The target was a nuclear transport factor 2 family protein from Burkholderiaceae.

Target sequence: MEDHLLILHLLQDYLDALHKGDATSLSEVFDADAAVIGMVRGEAVHKPVATYLDGVANRKSPQALGEPYRMQILSVQVVGHIASANVHVPLLGNNYYNFLSLRKRDGRWWIVNKLYAHVDT

Starting nanobody, numbered sequentially along the chain: QVQLQESGGGLVQPGGSLRLSCAASGRNFKGDIMSWFRQAPGKEREFVAVALAPGPTTFYADSVQGRFTVSRDDAKNTVYLQMNSLKPEDTAVYYCAILVRIERFNFKMYWGQGTQVTVSS

Predicted starting complex, target first:
């Protein structure tokens, strides 16, 4: 029960950090060995989280560009010490969906994999 | 100190409606997760609904999806649960709950005293 709410807080931190372009806060929700894997307009992406965070740090954030916050948490499923979450992340001209894999370690939840795609509208 | 007070419970006929309120005090709860749980006689406490901020994110238990609507008024530190199309199986004590960040990665759950909802002809 508490784990669903803990994951929701982690996801809020994740989405807030994305909106603000706050790579430091964002780094604190990912496992250091996490992967970021996706498909953007036909182009495959596979990078370690450190590379992904550099990208976030070196771009103008949605907040800096005056974009409204439109992100949503769609679902969360928890099984013991593992979880999955689906989030909708429309930002910077893209309609992203994220499938996040999470693991609990020492009483704290971590994103261990981000699988994402831009979906044309 | 965090205090939660539910109100709006009562006796209602099947198909009727009730609106629950939970007033929270002791801190500013903007950004905290505000949620509703319920406990029927002889059963474990179960999740009902949660409202997140920022953004329009809400989650519902499958048993109440489409019938219940959670909302929040951050200026009043209040979360609401609009319950429509009530059924006898909705009979329970309804609890407001807030998961509060104590430290960056440490949280505490606070519970209200509960309000009785009885759905009976």
């Amino acid at each position: 029960m508490e784990d669903h709410l803990l994951i929701l807080h982690l996801l809020q931190d994740y989405l807030d950090a994305l909106h603000k372009g706050d790579a430091t806060s964002l780094s604190e929700v990912f496992d250091a060995d996490a992967a970021v894997i996706g498909m953007v307009r036909g182009e495959a992406v596979h990078k370690p989280v450190a590379t992904y965070l550099d990208g976030v740090a070196n771009r103008k954030s949605p907040q800096a560009l005056g974009e409204p916050y439109r992100m949503q948490i769609l679902s969360v499923q928890v099984v013991g010490h593992i979880a999955s979450a689906n989030v909708h992340v429309p930002l910077l001209g893209n309609n992203y969906y994220n499938f996040l894999s999470l693991r609990k370690r020492d009483g704290r939840w971590w994103i261990v994999n981000k699988l994402y795609a831009h979906v044309d509208t | 100190q965090v205090q939660l007070q539910e109100s709006g419970g009562g006796l209602v006929q099947p198909g009727g409606s009730l609106r629950l309120s939970c007033a929270a005090s002791g801190r500013n709860f903007k950004g905290d997760i505000m949620s509703w749980f319920r406990q029927a006689p002889g059963k474990e406490r179960e999740f009902v609904a949660v409202a997140l901020a920022p953004g329009p994110t809400t989650f519902y238990a499958d048993s109440v999806q489409g019938r219940f609507t959670v909302s929040r008024d951050d200026a009043k530190n209040t979360v609401y649960l609009q319950m429509n199309s009530l059924k006898p199986e909705d009979t329970a004590v309804y609890y407001c709950a807030i998961l509060v960040r104590i430290e960056r990665f440490n949280f505490k759950m606070y519970w209200g005293q509960g309000t009785q909802v009885t759905v009976s002809s």

All structures and effects on binding described here were computed from a model's assessment of the interface, not measured.

The first candidate carried F105M in the binder's CDR3, where the phenylalanine had rested against target E28 and R108. The variant's predicted grip on the target was looser than before. The model could not place this binder with confidence, so no contacts were available to explain the loss, though a flexible chain may have been a poor substitute for a flat ring. The starting design remained the parent sequence.

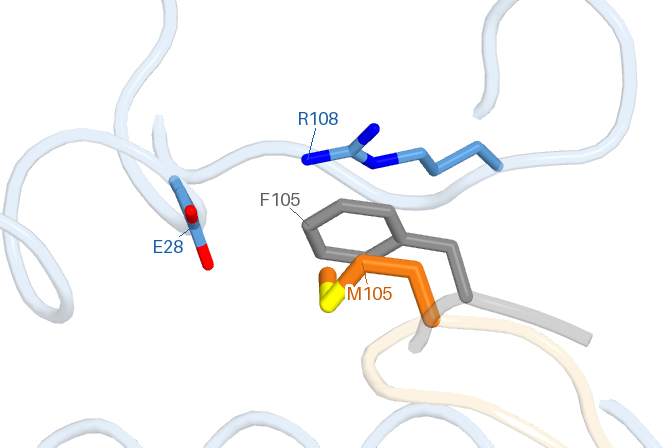
F105M beside target E28 and R108, with the old side chain in gray, the new one in orange and target residues in blue. Dashes in these pictures mark polar contacts in a single prediction; some don't hold up in repeat predictions, and the text doesn't count them.

G31A added a methyl group to a CDR1 glycine that had only grazed target H9 and Q12. The replacement had essentially no effect on predicted binding. The alanine made no lasting contact, and a hydrogen bond from the backbone of binder L99 to target H9 disappeared. Neither the glycine nor that bond seemed to contribute much, and the parent sequence was kept.

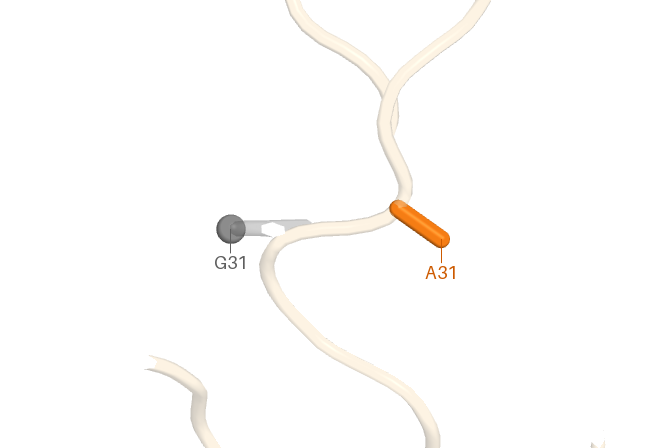
G31A, with the old binder laid onto the new pose and no target residue near enough to be drawn.

G55R put a long, positively charged side chain on a CDR2 position that had made no consistent contact with the target. The variant's predicted affinity increased. The arginine formed a salt bridge with target D16 and lay against target Y69, and reaching this acidic residue probably accounted for the gain. Elsewhere, binder S35 met target L5, while binder R101 and R104 gained hydrogen bonds to target H9 and the S25 backbone, respectively. Binder I33 left target L8, and the backbone of binder L99 lost its bond to H9. This candidate became the parent sequence.

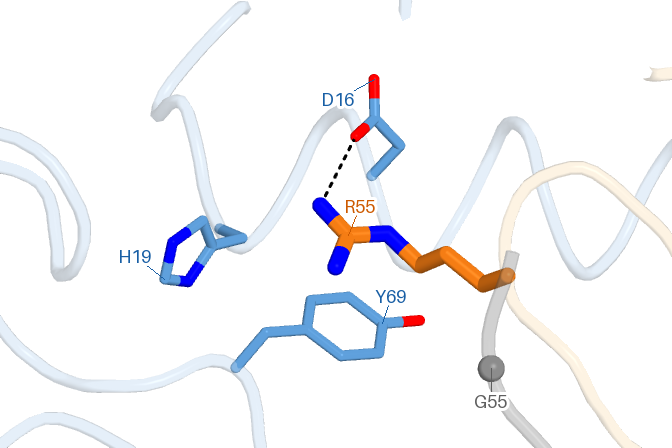
G55R with target D16, H19 and Y69, the old binder laid onto the new pose.

F105H exchanged the ring lying on target E28 and R108 for a smaller, polar one. The binder's modelled hold on the target was about the same. Histidine kept those contacts and added a hydrogen bond to R108, while binder R104 lost its bond to the backbone of target S25. Set beside the methionine result, this suggested that a flat ring mattered more here than hydrophobicity. The replacement was not retained.

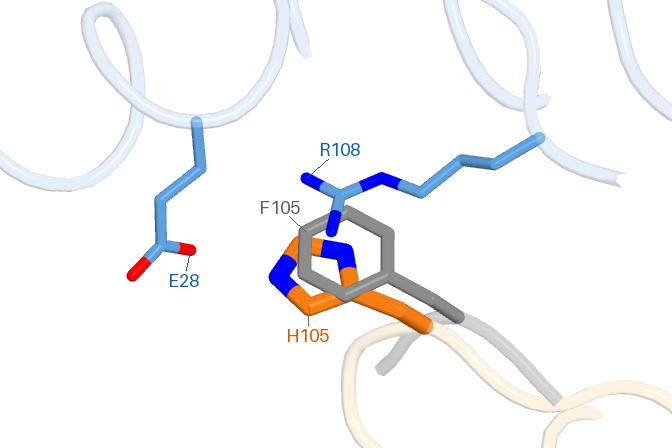
F105H next to target E28 and R108.

D32S/I33Y changed neighboring CDR1 residues, of which the aspartate had no stable target contact and the isoleucine touched target H9. The interaction was predicted to be strengthened. Binder S32 also stayed clear of the target, but Y33 lay along the helix at target L8 and H9 and hydrogen-bonded to their backbone. Hydrogen bonds from the binder's A53 backbone to target Q12 and from binder R101 to H9 were lost. Tyrosine, offering both a broad ring and a hydroxyl, was the likelier contributor, but neither replacement was tested alone. Both entered the parent sequence.

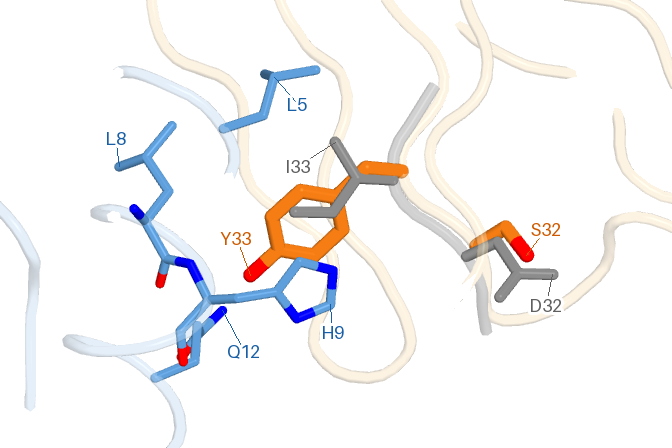
D32S/I33Y with target L5, L8, H9 and Q12.

R55Y placed an aromatic ring where the arginine had paired with target D16 and leaned on target Y69. The variant's computed grip was looser than that of the parent sequence. The tyrosine still reached Y69, but the salt bridge was gone, and binder L52 lost contact with target Q12. Packing alone apparently could not stand in for the charge pair, and R55 stayed.

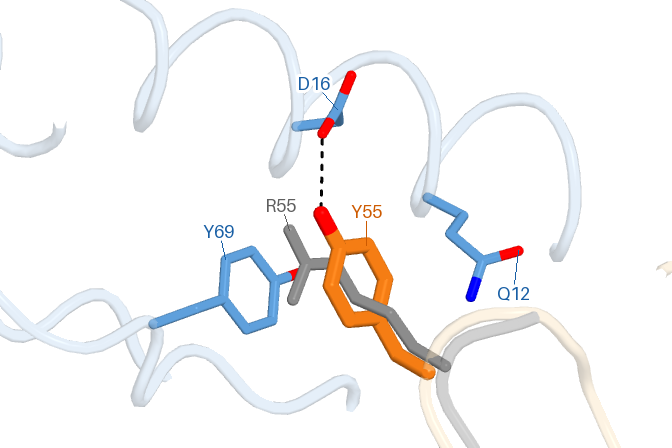
R55Y among target Q12, D16 and Y69.

L52M altered a CDR2 leucine that, in the parent sequence, rested on target Q12. The replacement was favorable for predicted binding. Methionine kept Q12 and also reached target L8, probably because its longer, unbranched chain could follow the helix surface while remaining nonpolar. L52M was carried forward, joining D32S/I33Y and G55R.

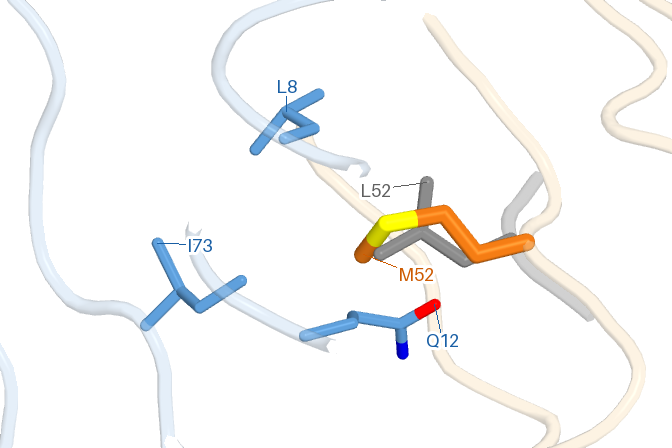
L52M near target L8, Q12 and I73.

V50Y/F59M changed a CDR2 valine that touched target L5 and a phenylalanine that spanned target L8 and the strand residues I73, S75 and V76. The variant's predicted affinity decreased sharply. Binder Y50 met target H4 and L8 instead of L5, and M59 kept only S75 and V76. Binder S35 and F47 also came off L5, and binder Y33 lost its hydrogen bond to target Q12, although binder L99 gained target L6. Crowding by the tyrosine, loss of the phenylalanine ring, or both could have been responsible. Neither replacement was kept.

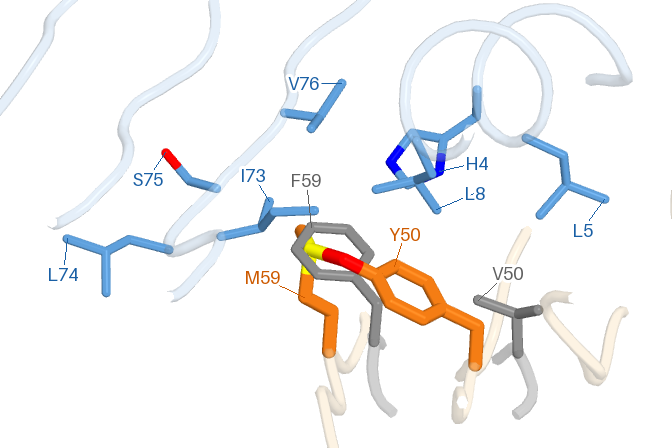
V50Y/F59M with target H4, L5, L8 and I73 through V76.

L99D introduced a negative charge at a CDR3 leucine that sat against target L5. With it, the binder's expected hold on the target was essentially unchanged. The aspartate left L5, contacted target M1 and H9, and formed a hydrogen bond with the histidine. The new polar contact may have offset the lost hydrophobic one. The parent sequence retained leucine.

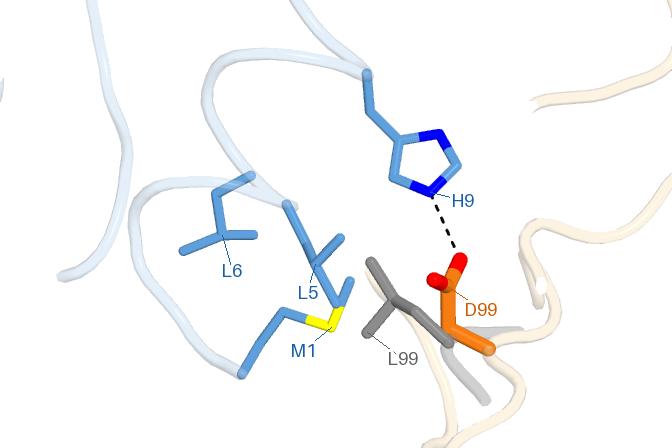
L99D alongside target M1, L5, L6 and H9.

R104M removed a CDR3 arginine that had formed a salt bridge with target E28 and had both touched target S25 and hydrogen-bonded to its backbone. The modelled interaction was preserved. Methionine made none of those contacts and merely brushed target D13. The arginine's bonds therefore seemed to add little, perhaps because water competes well for such groups at a protein surface. The parent sequence did not change.

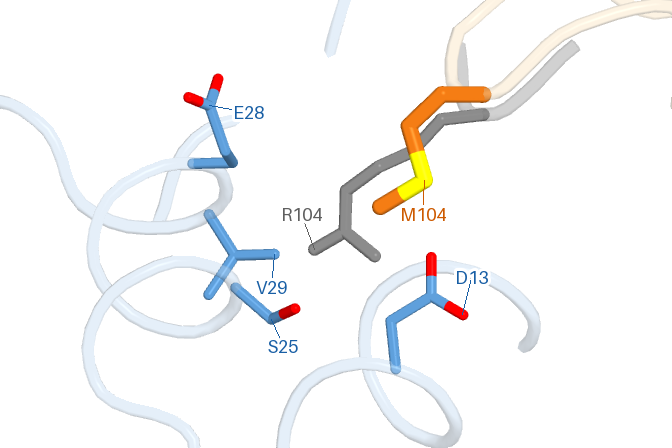
R104M with target D13, S25, E28 and V29.

M52R put a charged side chain in place of the methionine lying on target L8 and Q12. The variant's predicted grip was far looser than before. Arginine kept only Q12, binder Y33 lost its hydrogen bonds to Q12 and the L8 backbone, and binder F47 left target L5. Binder V50, F59 and L99 picked up target L8, L74 and L6, respectively, without making up the difference. A bulky charge beside the nonpolar L8 probably disturbed the fit around Y33, and M52 was kept.

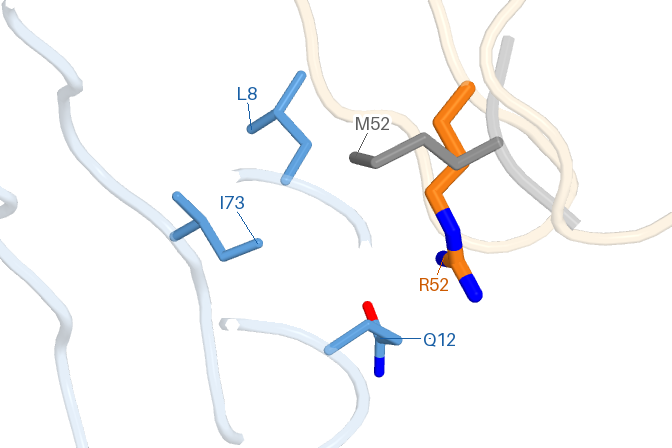
M52R near target L8, Q12 and I73.

F59W/F107A enlarged the ring that covered target L8, I73, S75 and V76 and removed the CDR3 ring that covered target L6 and H9. The pair was strongly unfavorable for computed binding. Tryptophan kept the old contacts and added target L74, whereas alanine had no dependable contact. Binder D62 and R104 lost hydrogen bonds to target Q77 and the S25 backbone, while binder R101 and R104 settled against target H9 and E28. Uncovering L6 and H9 was a plausible cause, but the larger ring could also have shifted the binder. The candidate was dropped.

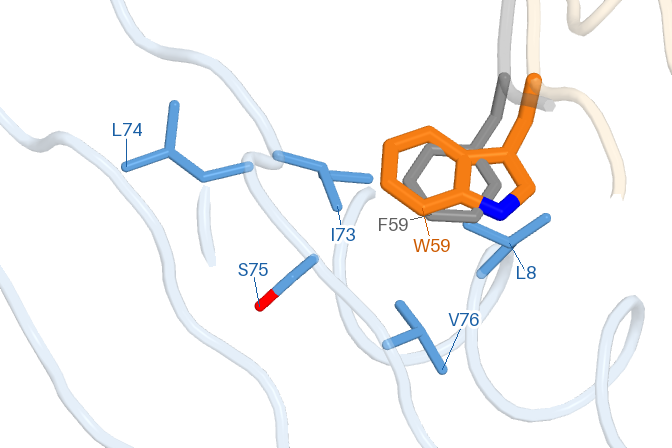
F59W against target L8, I73, L74, S75 and V76.

F105W placed a larger ring at the position facing target E28 and R108. The variant's predicted affinity was maintained. Tryptophan kept those partners and extended to target L10, with no evident return on the extra surface. This again fitted a site that preferred an aromatic ring but cared little about its size. Phenylalanine stayed in the parent sequence.

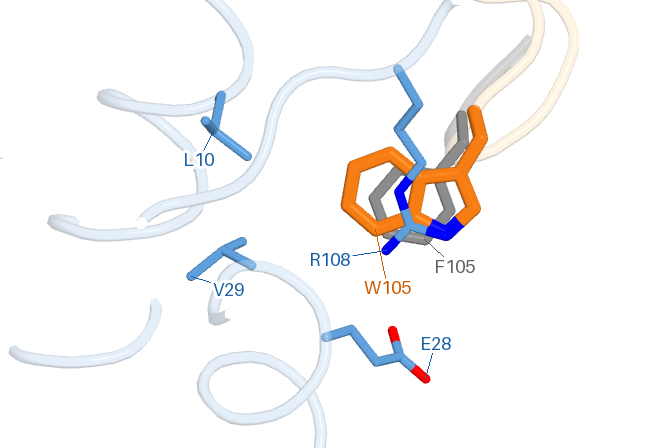
F105W with target L10, E28, V29 and R108.

R55L/F59H replaced both the arginine that engaged target D16 and Y69 and the phenylalanine on target L8, I73, S75 and V76. With these replacements, the binder's modelled hold loosened. Leucine touched Y69 but could not form the salt bridge, and histidine kept only L8 and S75, while binder R104 gained packing against target E28. The result agreed with R55Y, though reduced coverage of the target strand may also have contributed. Neither replacement was carried forward.

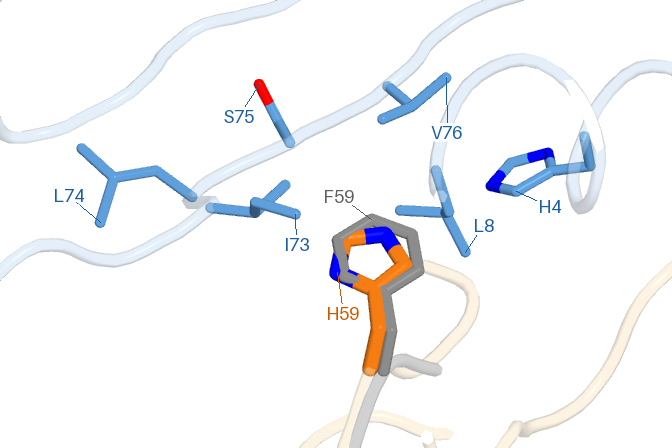
F59H with target H4, L8 and I73 through V76.

R104G/F107R removed the side chain that engaged target S25 and E28 and put arginine in place of the ring on target L6 and H9. The interaction was predicted to be greatly weakened. Glycine made no lasting contact, while binder R107 kept L6 and H9, hydrogen-bonded to H9 and formed a salt bridge with target D13. Binder R101 also met H9, but hydrogen bonds from binder Y33 to the target L8 backbone and from binder D62 to target Q77 were lost. These contacts did not readily explain so large a drop. Since R104M had been tolerated, a more flexible loop or a poorly accommodated charge at 107 seemed likelier causes than the loss of R104's bonds. The parent sequence stood.

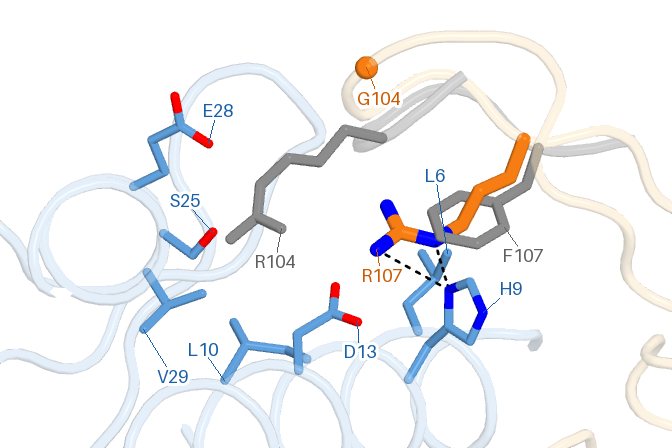
R104G/F107R with target L6, H9, L10, D13, S25, E28 and V29.

S35Y put a large ring on a small CDR1 residue that touched target L5. The variant's predicted grip was much looser than before. No reliable binding arrangement emerged, so the reason remained uncertain, but tyrosine may have had no room among the binder residues already surrounding L5. Serine was retained.

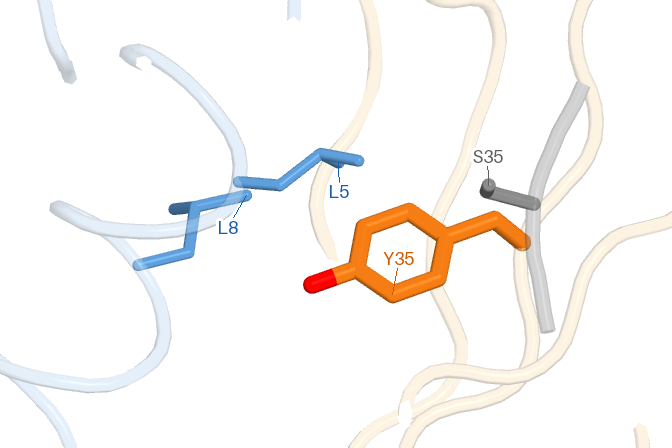
S35Y beside target L5 and L8.

The best design overall carried D32S/I33Y/L52M/G55R. It was predicted to bind far better than the starting nanobody, and its interface was modelled with confidence.

Final sequence: QVQLQESGGGLVQPGGSLRLSCAASGRNFKGSYMSWFRQAPGKEREFVAVAMAPRPTTFYADSVQGRFTVSRDDAKNTVYLQMNSLKPEDTAVYYCAILVRIERFNFKMYWGQGTQVTVSS

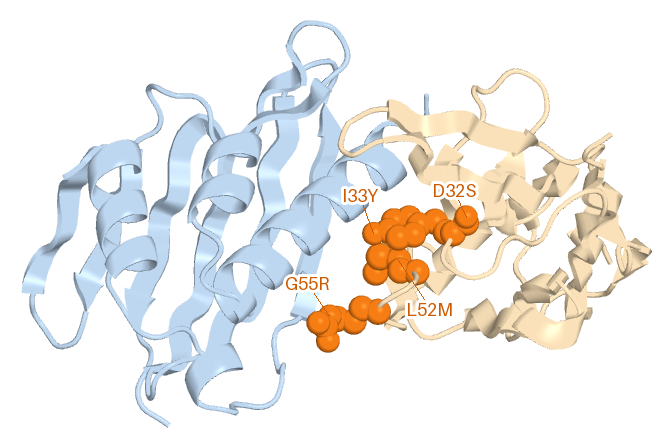
The whole final complex, with the target in pale blue, the binder in pale orange and the side chains that differ from the start as orange spheres.

Taken together, the predictions favored close, largely nonpolar coverage of the target helix from L5 to Q12. On the binder, that meant tyrosine at 33, introduced together with S32, to pack and hydrogen-bond along the helix, and methionine at 52 to reach target L8 and Q12. Arginine at 55 supplied a positive charge for target D16. Phenylalanine remained the best-supported choice at 59, spanning target L8 and the I73 to V76 strand, and at 107, covering target L6 and H9, although both positions were changed only in paired replacements. Binder position 105 accepted every aromatic ring tried, while 99 tolerated aspartate and 104 methionine, all without gain.

The predictions disfavored arginine at binder position 52, loss of the charge at 55 and methionine at 105. They also argued for keeping small side chains next to target L5, at binder position 35 and, less certainly, at 50. Added contacts did not help in candidates that also gave up the hydrogen bonds of binder Y33 or the packing around target L5.